Designing a minibinder for a bacterial tyrosine recombinase

The target is a bacterial tyrosine-type recombinase/integrase, possibly a single domain of it.

Target sequence: MFANGKNTPVYPHKIFTRQQINKLWQCQTTDTDLALILLYSGMRVGELLQLRRSNINLKQKYFDITTSKTKAGIRIIPIHPRILPIVERRLQKKQKYLFVDETGQPLTYAKAATQFAKAMQAIRAKHTTHDCRHTVATLLDAAGANKVARDRLLGHASNNVGDSVYTHKTLIHLRKVINLLK

Starting binder sequence: SELEEAGRRFARDAVSMASDSFPDEAIRAEFDRRGQEILAAGQAGDEKSLDEKMREMDDLYDEAEEEAERQ

Backbone model:
Amino acid sequence: MFANGKNTPVYPHKIFTRQQINKLWQCQTTDTDLALILLYSGMRVGELLQLRRSNINLKQKYFDITTSKTKAGIRIIPIHPRILPIVERRLQKKQKYLFVDETGQPLTYAKAATQFAKAMQAIRAKHTTHDCRHTVATLLDAAGANKVARDRLLGHASNNVGDSVYTHKTLIHLRKVINLLK
Amino acid sequence: SELEEAGRRFARDAVSMASDSFPDEAIRAEFDRRGQEILAAGQAGDEKSLDEKMREMDDLYDEAEEEAERQ
């Protein structure tokens, strides 16, 4: 929560409860895929909608976020084991993007918003897509995640710009952090 | 219509979220203005405009949040 009298945001602490996340898993439809991926990756909805098949490494199990406005937003996110089947299922179709409409074109913001709203209606919750990312940040903090690795996962700006190179050690550390999400 | 309903829901949620997130009145006013543009696009059934303005609102939120973190 940031409230200091300048442009500091006051985060709404409206995060998903464990019960709400469990209901998403119980109600699984094509409409819940978007929410579940956001809740187990922490990526921004815009990043998810631009995610191409070529950005997904199923052998090493990570997302390669290449379409961000900042250098900190260009990053690797390991694919959490719980959402891996969702990702695999969606990529069995011949489509260039992880999320597409019925014509095979990339899913628009309007259609993504509709899918998310249907998922929220199904579990009787009131959340925005930004709440998914805030939930990930909160859960990782509560689990004692390494702060540098957490910030890299979320695409937050950092003072260690010189250490932006992604190595096998970096992937291992990020995977330990992502696996703290249950 | 589905577009009209989607626009109404998105604008309401975004404006509410901005009000809770940002104390700066100029930033809140900008979210209100963009919310009205989203409502209008949805009412017109203009999916291209609606999608563009939703994306711009989401970008505005990210920019405002990032700017506040730098301060």
């Amino acid at each position: 929560m940031f409230a200091n009298g300048k442009n500091t945001p006051v985060y709404p602490h409206k995060i998903f409860t464990r019960q709400q996340i469990n209901k998403l898993w119980q109600c699984q439809t094509t409409d819940t895929d978007l929410a579940l991926i956001l809740l187990y990756s922490g990526m921004r909805v815009g990043e998810l909608l631009q995610l191409r098949r070529s950005n997904i490494n199923l052998k090493q199990k990570y997302f390669d976020i290449t379409t961000s406005k900042t250098k900190a937003g260009i990053r690797i996110i390991p694919i959490h084991p719980r959402i891996l089947p969702i990702v695999e299922r969606r990529l069995q179709k011949k489509q260039k993007y992880l999320f597409v409409d019925e014509t095979g074109q990339p899913l628009t913001y309007a259609k993504a918003a509709t899918q998310f709203a249907k998922a929220m209606q199904a579990i009787r919750a009131k959340h925005t897509t930004h709440d998914c990312r805030h939930t990930v940040a909160t859960l990782l903090d509560a689990a004692g995640a390494n702060k540098v690795a957490r910030d890299r996962l979320l695409g937050h700006a950092s003072n260690n710009v010189g250490d932006s190179v992604y190595t096998h050690k970096t992937l291992i550390h990020l995977r330990k952090v992502i696996n703290l999400l249950k | 219509s589905e577009l009209e309903e989607a626009g109404r829901r998105f604008a309401r949620d975004a404006v509410s979220m901005a009000s809770d997130s940002f104390p700066d009145e100029a930033i809140r006013a900008e979210f209100d203005r963009r919310g009205q543009e989203i409502l209008a696009a949805g009412q017109a059934g203009d999916e291209k405009s609606l999608d563009e303005k939703m994306r711009e609102m989401d970008d505005l939120y990210d920019e405002a949040e990032e700017e506040a973190e730098r301060q």

Every structure here is computed, and every verdict on binding comes from a prediction about the interface, not from a measurement.

What happens when the starting binder takes Glu47 to Arg and Leu50 to Ile? Predicted binding is about the same, so the start remains the working design. In the binder's third helix, Glu47 only grazes the target's Thr108 and Lys111, and Leu50 its Ala110. Neither replacement keeps a lasting contact and the binder shifts, suggesting that these light touches contribute little.

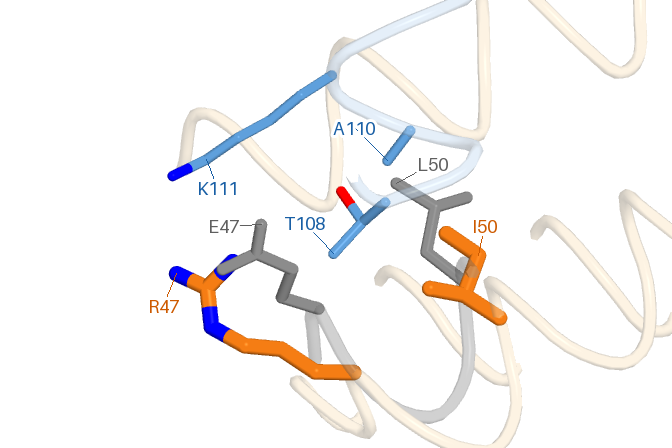
Glu47 to Arg and Leu50 to Ile near the target's Thr108, Ala110 and Lys111, with old side chains gray, new ones orange and target residues blue. Each close-up shows one of several predicted models, with close polar atoms joined by dashes; some don't hold up in repeat predictions, and the text doesn't count them.

How does the binder fare with Asp20 to Phe, Pro23 to Thr and Asp51 to Gln? This mutant is a poorer predicted binder and is dropped. Phe20, in the first helix, newly reaches the target's Pro12, while loop position 23 stays clear. Gln51, in the third helix, keeps aspartate's hydrogen bond to the backbone of the target's Tyr109 and also rests against that residue and Thr108. The binder moves, but the added contacts do not explain the decline.

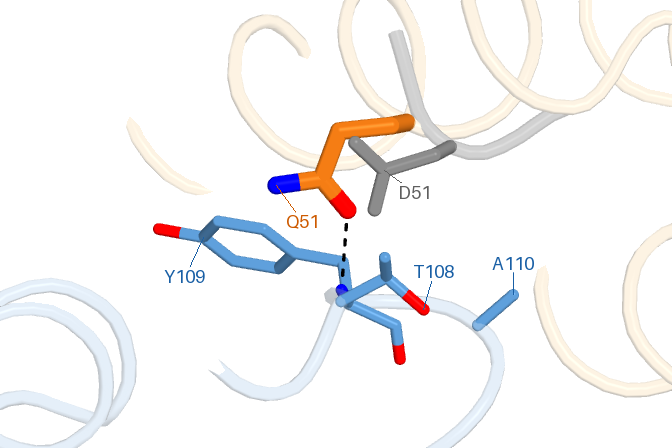
Asp51 to Gln beside the target's Thr108, Tyr109 and Ala110.

What about Pro23 to Ile with Arg55 to Ser? The prediction hardly changes, and the working design stays. Position 23 still has no partner, and the small Ser55 meets the target's Tyr109 as arginine did. As the binder resettles, its Asp13 replaces Met17 against the target's Thr128, and its Tyr61 hydrogen-bonds to the target's His134. A long, charged side chain seems dispensable at 55.

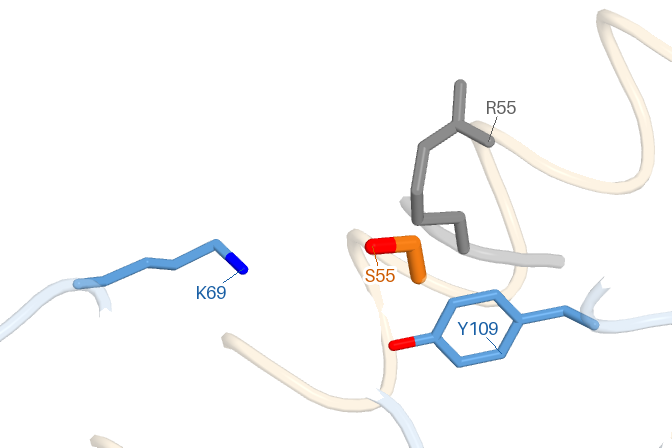
Arg55 to Ser with the target's Lys69 and Tyr109.

What follows from Pro23 to Leu and Tyr61 to Thr? The mutant is predicted to bind more weakly and is set aside. Leu23 just brushes the target's Tyr11. Thr61, in the third helix, still touches the target's His130, but the binder's Met17 loses both His130 and Thr128. A broad aromatic ring may support this patch better than a short threonine, an effect that a new salt bridge from the binder's Glu66 to the target's Arg133 apparently cannot offset.

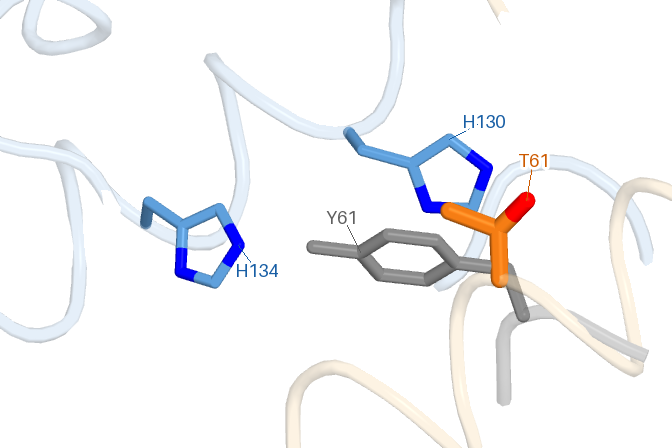
Tyr61 to Thr near the target's His130 and His134.

How do Asp58 to Asn and Glu63 to Lys affect the third helix? They give a better predicted binder, which becomes the working design. Asn58 lies against the target's Tyr109 and His130 without the hydrogen bonds aspartate made to them, and position 63 has no lasting contact either way. The binder's Asp62 now also leans on the target's Arg44. Both mutations make this acidic helix less negative, which may help, but the contacts offer no clear explanation.

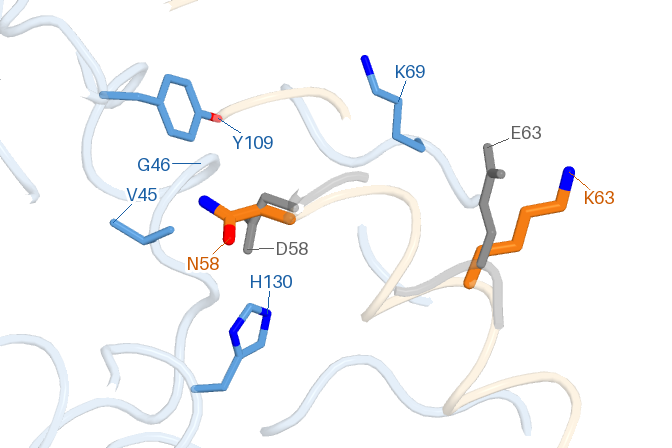
Asp58 to Asn and Glu63 to Lys, with target residues including Tyr109 and His130.

Now what of Arg9 to Tyr with Arg55 to Phe? Predicted binding is much weaker, and neither is kept. In the first helix, Arg9 rests on the target's Ala117; Tyr9 adds Ala113, Phe116 and a hydrogen bond to the backbone of His127. Phe55 leaves the target's Tyr109 for Lys69. The binder shifts, and its Met17, Asn58 and Tyr61 lose the target's Thr128, His130 and His134, respectively. The rings may gain their contacts at the expense of the central fit.

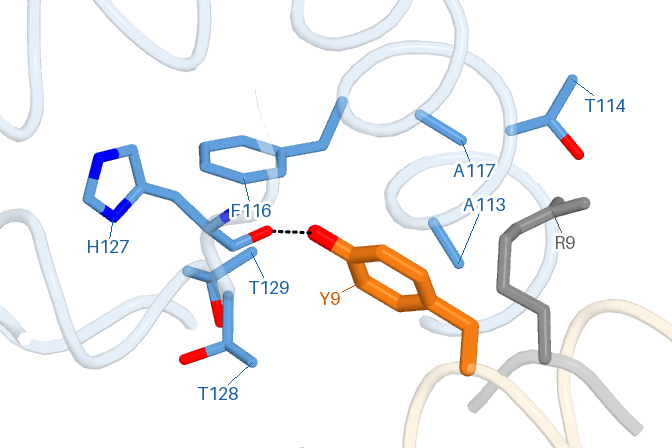
Arg9 to Tyr among the target's Ala113, Phe116, Ala117 and His127.

What do Asp59 to Glu and Glu65 to Gln do? Together they make a poorer predicted binder, so the working design stands. The longer Glu59 turns a faint contact with the target's Lys69 into a salt bridge. Gln65, further along the third helix, stays against the target's His134 but gives up glutamate's hydrogen bond to it and its contact with Phe2. Those losses could outweigh the bridge, though neither mutation is tested alone.

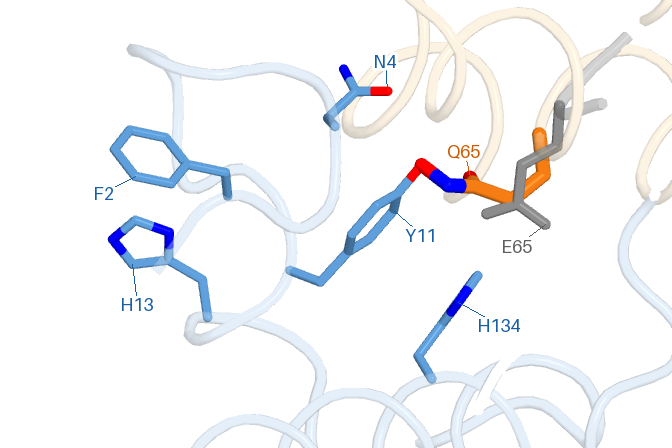
Glu65 to Gln near the target's Phe2 and His134.

How does Arg9 to Tyr behave alongside Glu66 to Tyr? The mutant is predicted to bind more weakly and is discarded. This time Tyr9 simply takes over arginine's contact with the target's Ala117, while Tyr66 trades a light touch on the target's Thr70 for Ala157. The binder moves, and its Asp51 no longer lies against the target's Tyr109. Tyrosine at 9 has now accompanied a shift and a decline with different partners, which makes it suspect.

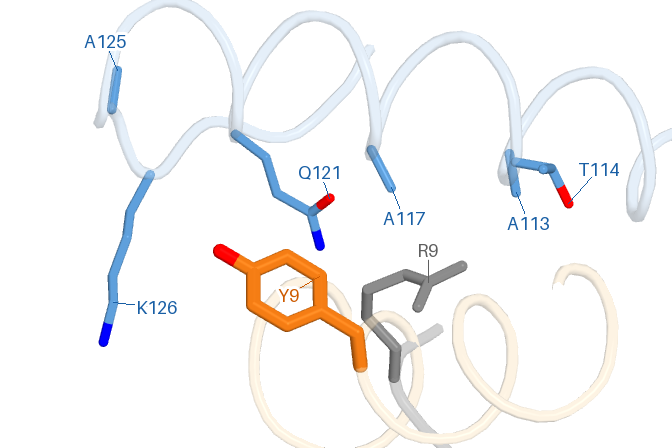
Arg9 to Tyr near the target's Ala113, Thr114 and Ala117.

What if Glu47 to Ala is combined with Asn58 to Asp? The result is a poorer predicted binder, and Asn58 stays. Ala47 loses the slight contacts with the target's Thr108 and Lys111. Asp58 remains against the target's Tyr109 and exchanges close packing with His130 for a hydrogen bond, as the binder shifts. Since losing position 47's contacts was harmless earlier, aspartate may be the less suitable residue in this setting.

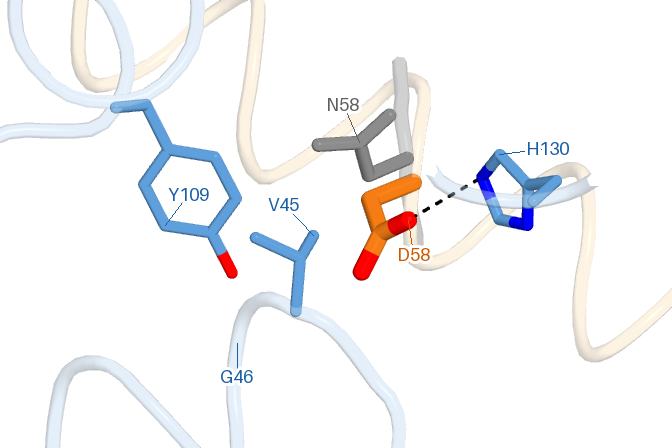
Asn58 to Asp with the target's Tyr109 and His130.

Where do Asp51 to Asn, Asp62 to Asn and Glu69 to Arg lead? This mutant is predicted to bind more tightly and is the new working design. Asn51 keeps the contact with the target's Thr108 and hydrogen-bonds to the backbone of Ala110 as well as Tyr109; its amide can both donate and accept such bonds. Asn62 stays against the target's Arg44, giving up that salt bridge and a hydrogen bond to His130, which now bonds to the binder's Asn58. Near the end of the third helix, position 69 leaves the target's Phe2 to lie against His156 and bond to the backbone of Ala157, despite the like charge of Lys147 nearby. The new backbone bonds plausibly help, but the mutations share the credit.

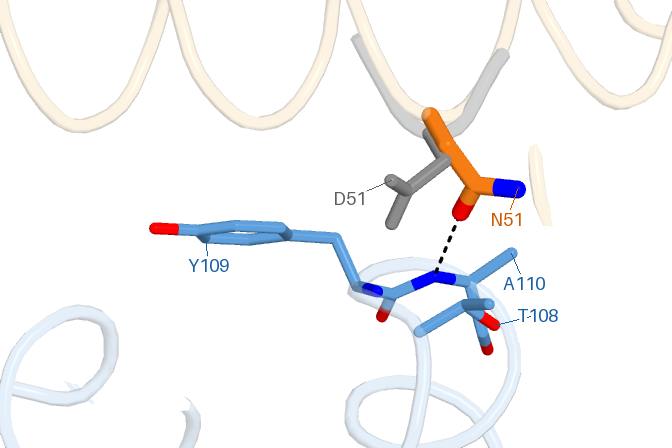
Asp51 to Asn beside the target's Thr108, Tyr109 and Ala110.

What comes of Met17 to Ile and Met54 to Ser? The mutant is a far poorer predicted binder and goes no further. In the working design, Met17 in the first helix covers the target's Thr128 and His130, and Met54 in the third covers Tyr109 and Ala110. The mutant cannot be placed reliably on the target, so its contacts are unknown. Branched isoleucine and small, polar serine probably cannot both stand in for long, flexible, nonpolar side chains.

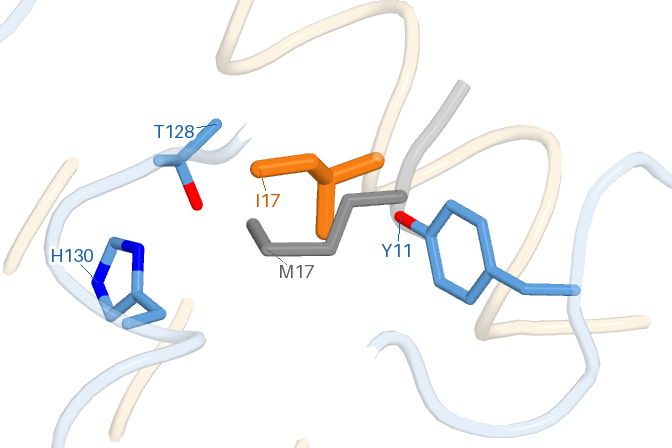
Met17 to Ile with the target's Tyr11, Thr128 and His130.

And Glu65 to Tyr with Arg69 to Met? Predicted binding weakens sharply, leaving the working design in place. Tyr65 meets the target's His134 as glutamate did. Met69, lacking arginine's hydrogen-bond donors, loses the target's His156 and Ala157. The binder shifts and its Glu66 forms salt bridges with the target's Arg44 and Arg133, but these seem a poor substitute for the hold at the helix end.

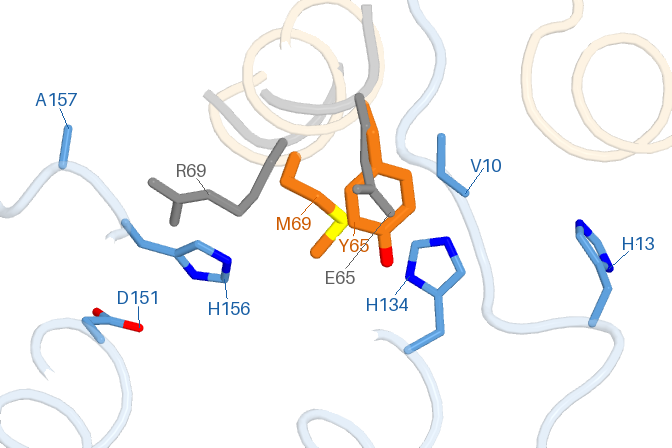
Arg69 to Met and Glu65 to Tyr near the target's His134, His156 and Ala157.

How does Ala14 to Tyr work with Asn58 to Asp? The pair gives a better predicted binder, and both enter the working design. Tyr14 reaches from the first helix to brush the target's Val45 and Thr129, where alanine had no contact. Asp58 lets go of the target's His130 and hydrogen-bonds to Tyr109. The binder's Phe10 and Asp13 gain the target's Tyr109 and Thr128, respectively, while its Tyr61 and Glu65 loosen from His134. Tyr14 may help seat the first helix. Aspartate at 58 appeared in a poorer mutant earlier, so its value may depend on its surroundings.

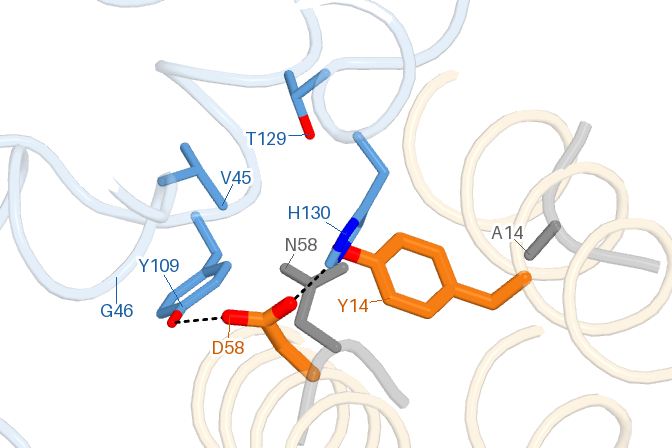
Asn58 to Asp and Ala14 to Tyr with the target's Val45, Tyr109, Thr129 and His130.

What is the effect of Leu50 to Phe and Glu65 to Lys? The mutant is predicted to bind far more weakly and is left behind. Phe50 presses on the target's Ala110, which leucine only skimmed, and Lys65 loses glutamate's faint contacts with the target's His130 and His134. The binder shifts, parting its Met54 from Ala110, Arg9 from Ala117 and Met17 from Thr128. The larger ring may wedge the partners apart, although the charge reversal could also contribute.

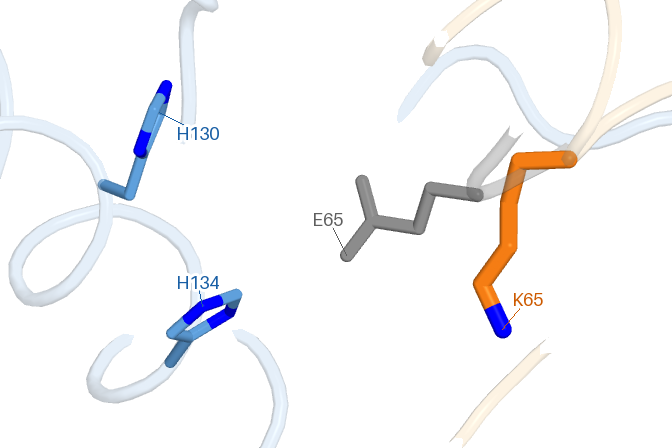
Glu65 to Lys near the target's His130 and His134.

What happens with Arg55 to Lys and Tyr61 to Arg? This is a much poorer predicted binder, so the working design is unchanged. Lys55 still meets the target's Tyr109, without arginine's close approach to the positive Lys69. Arg61 still meets the target's His130, but the binder's Met17 loses Thr128. These small differences do not account for so large a drop. Because serine was tolerated at 55 and threonine at 61 also accompanied a decline, removing Tyr61 is the likelier cause.

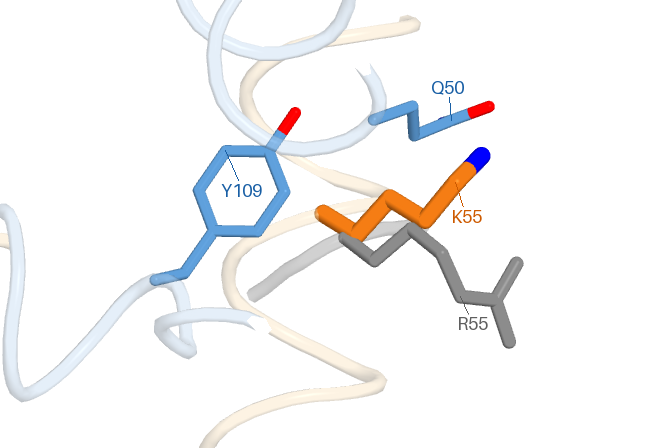
Arg55 to Lys with the target's Gln50 and Tyr109.

What about Asp20 to Glu and Ser21 to Glu, in the first helix? Predicted binding stays about level, and the mutations are not adopted. Neither original residue holds a contact. The longer Glu20 reaches a salt bridge with the target's Lys14, while Glu21 finds no partner. A bridge at the edge of an interface competes with water, which may be why it adds little.

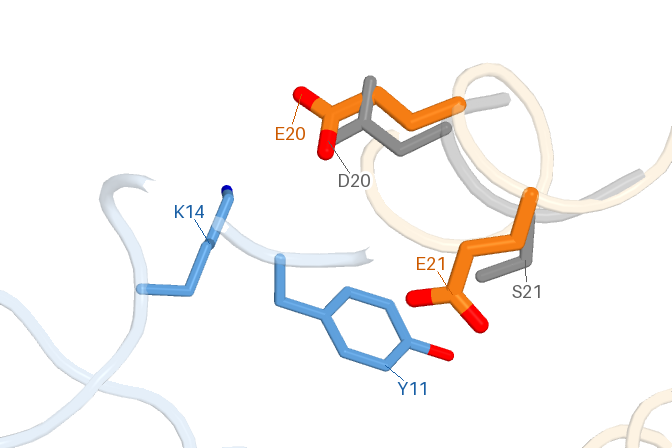
Asp20 to Glu and Ser21 to Glu near the target's Tyr11 and Lys14.

The best design overall carries Ala14 to Tyr, Asp51 to Asn, Asp62 to Asn, Glu63 to Lys and Glu69 to Arg, with position 58 back at aspartate. It is a far better predicted binder than the start, and its interface is modelled with confidence.

Final binder sequence: SELEEAGRRFARDYVSMASDSFPDEAIRAEFDRRGQEILAAGQAGDEKSLNEKMREMDDLYNKAEEEARRQ

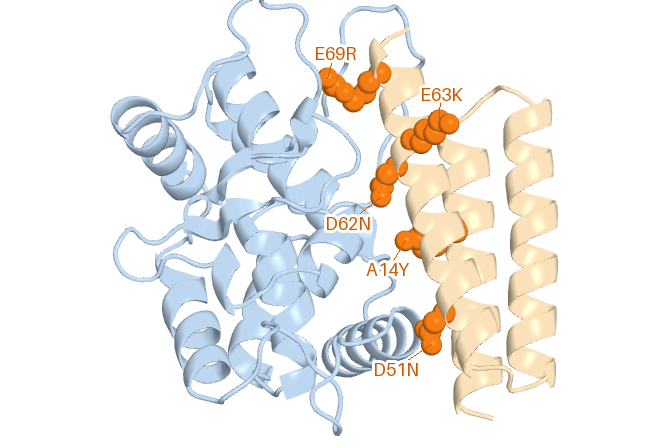
The final complex, with the target pale blue, the binder pale orange and side chains that differ from the start as orange spheres.

For this target, the predictions favor nonpolar and aromatic cover around its Tyr109 and His130, although every lesson here is inferred from combined mutations. The binder's Phe10 and Met54 lie against Tyr109, and its Met17 and Tyr61 against His130, with Asp13 and Met17 also meeting the target's Thr128. Arg9 rests on the target's Ala117, and tyrosine appears welcome at binder position 14.

Around this center, they favor well-placed polar groups on the binder: Asn51 for the backbone of the target's Tyr109 and Ala110, Arg69 for its His156 and Ala157, and aspartate or asparagine at 58, depending on context. In the final design, Asp59 pairs with the target's Lys69, Asn62 sits against its Arg44, and Glu66 bonds to its Ala157 backbone.

They disfavor replacing both methionines, exchanging Tyr61 for threonine or arginine, and putting methionine at 69. Mutants with new aromatic rings at binder positions 9, 50 or 55 are all poorer predicted binders, as are all those that replace Glu65. Extra salt bridges are no dependable route to tighter predicted binding.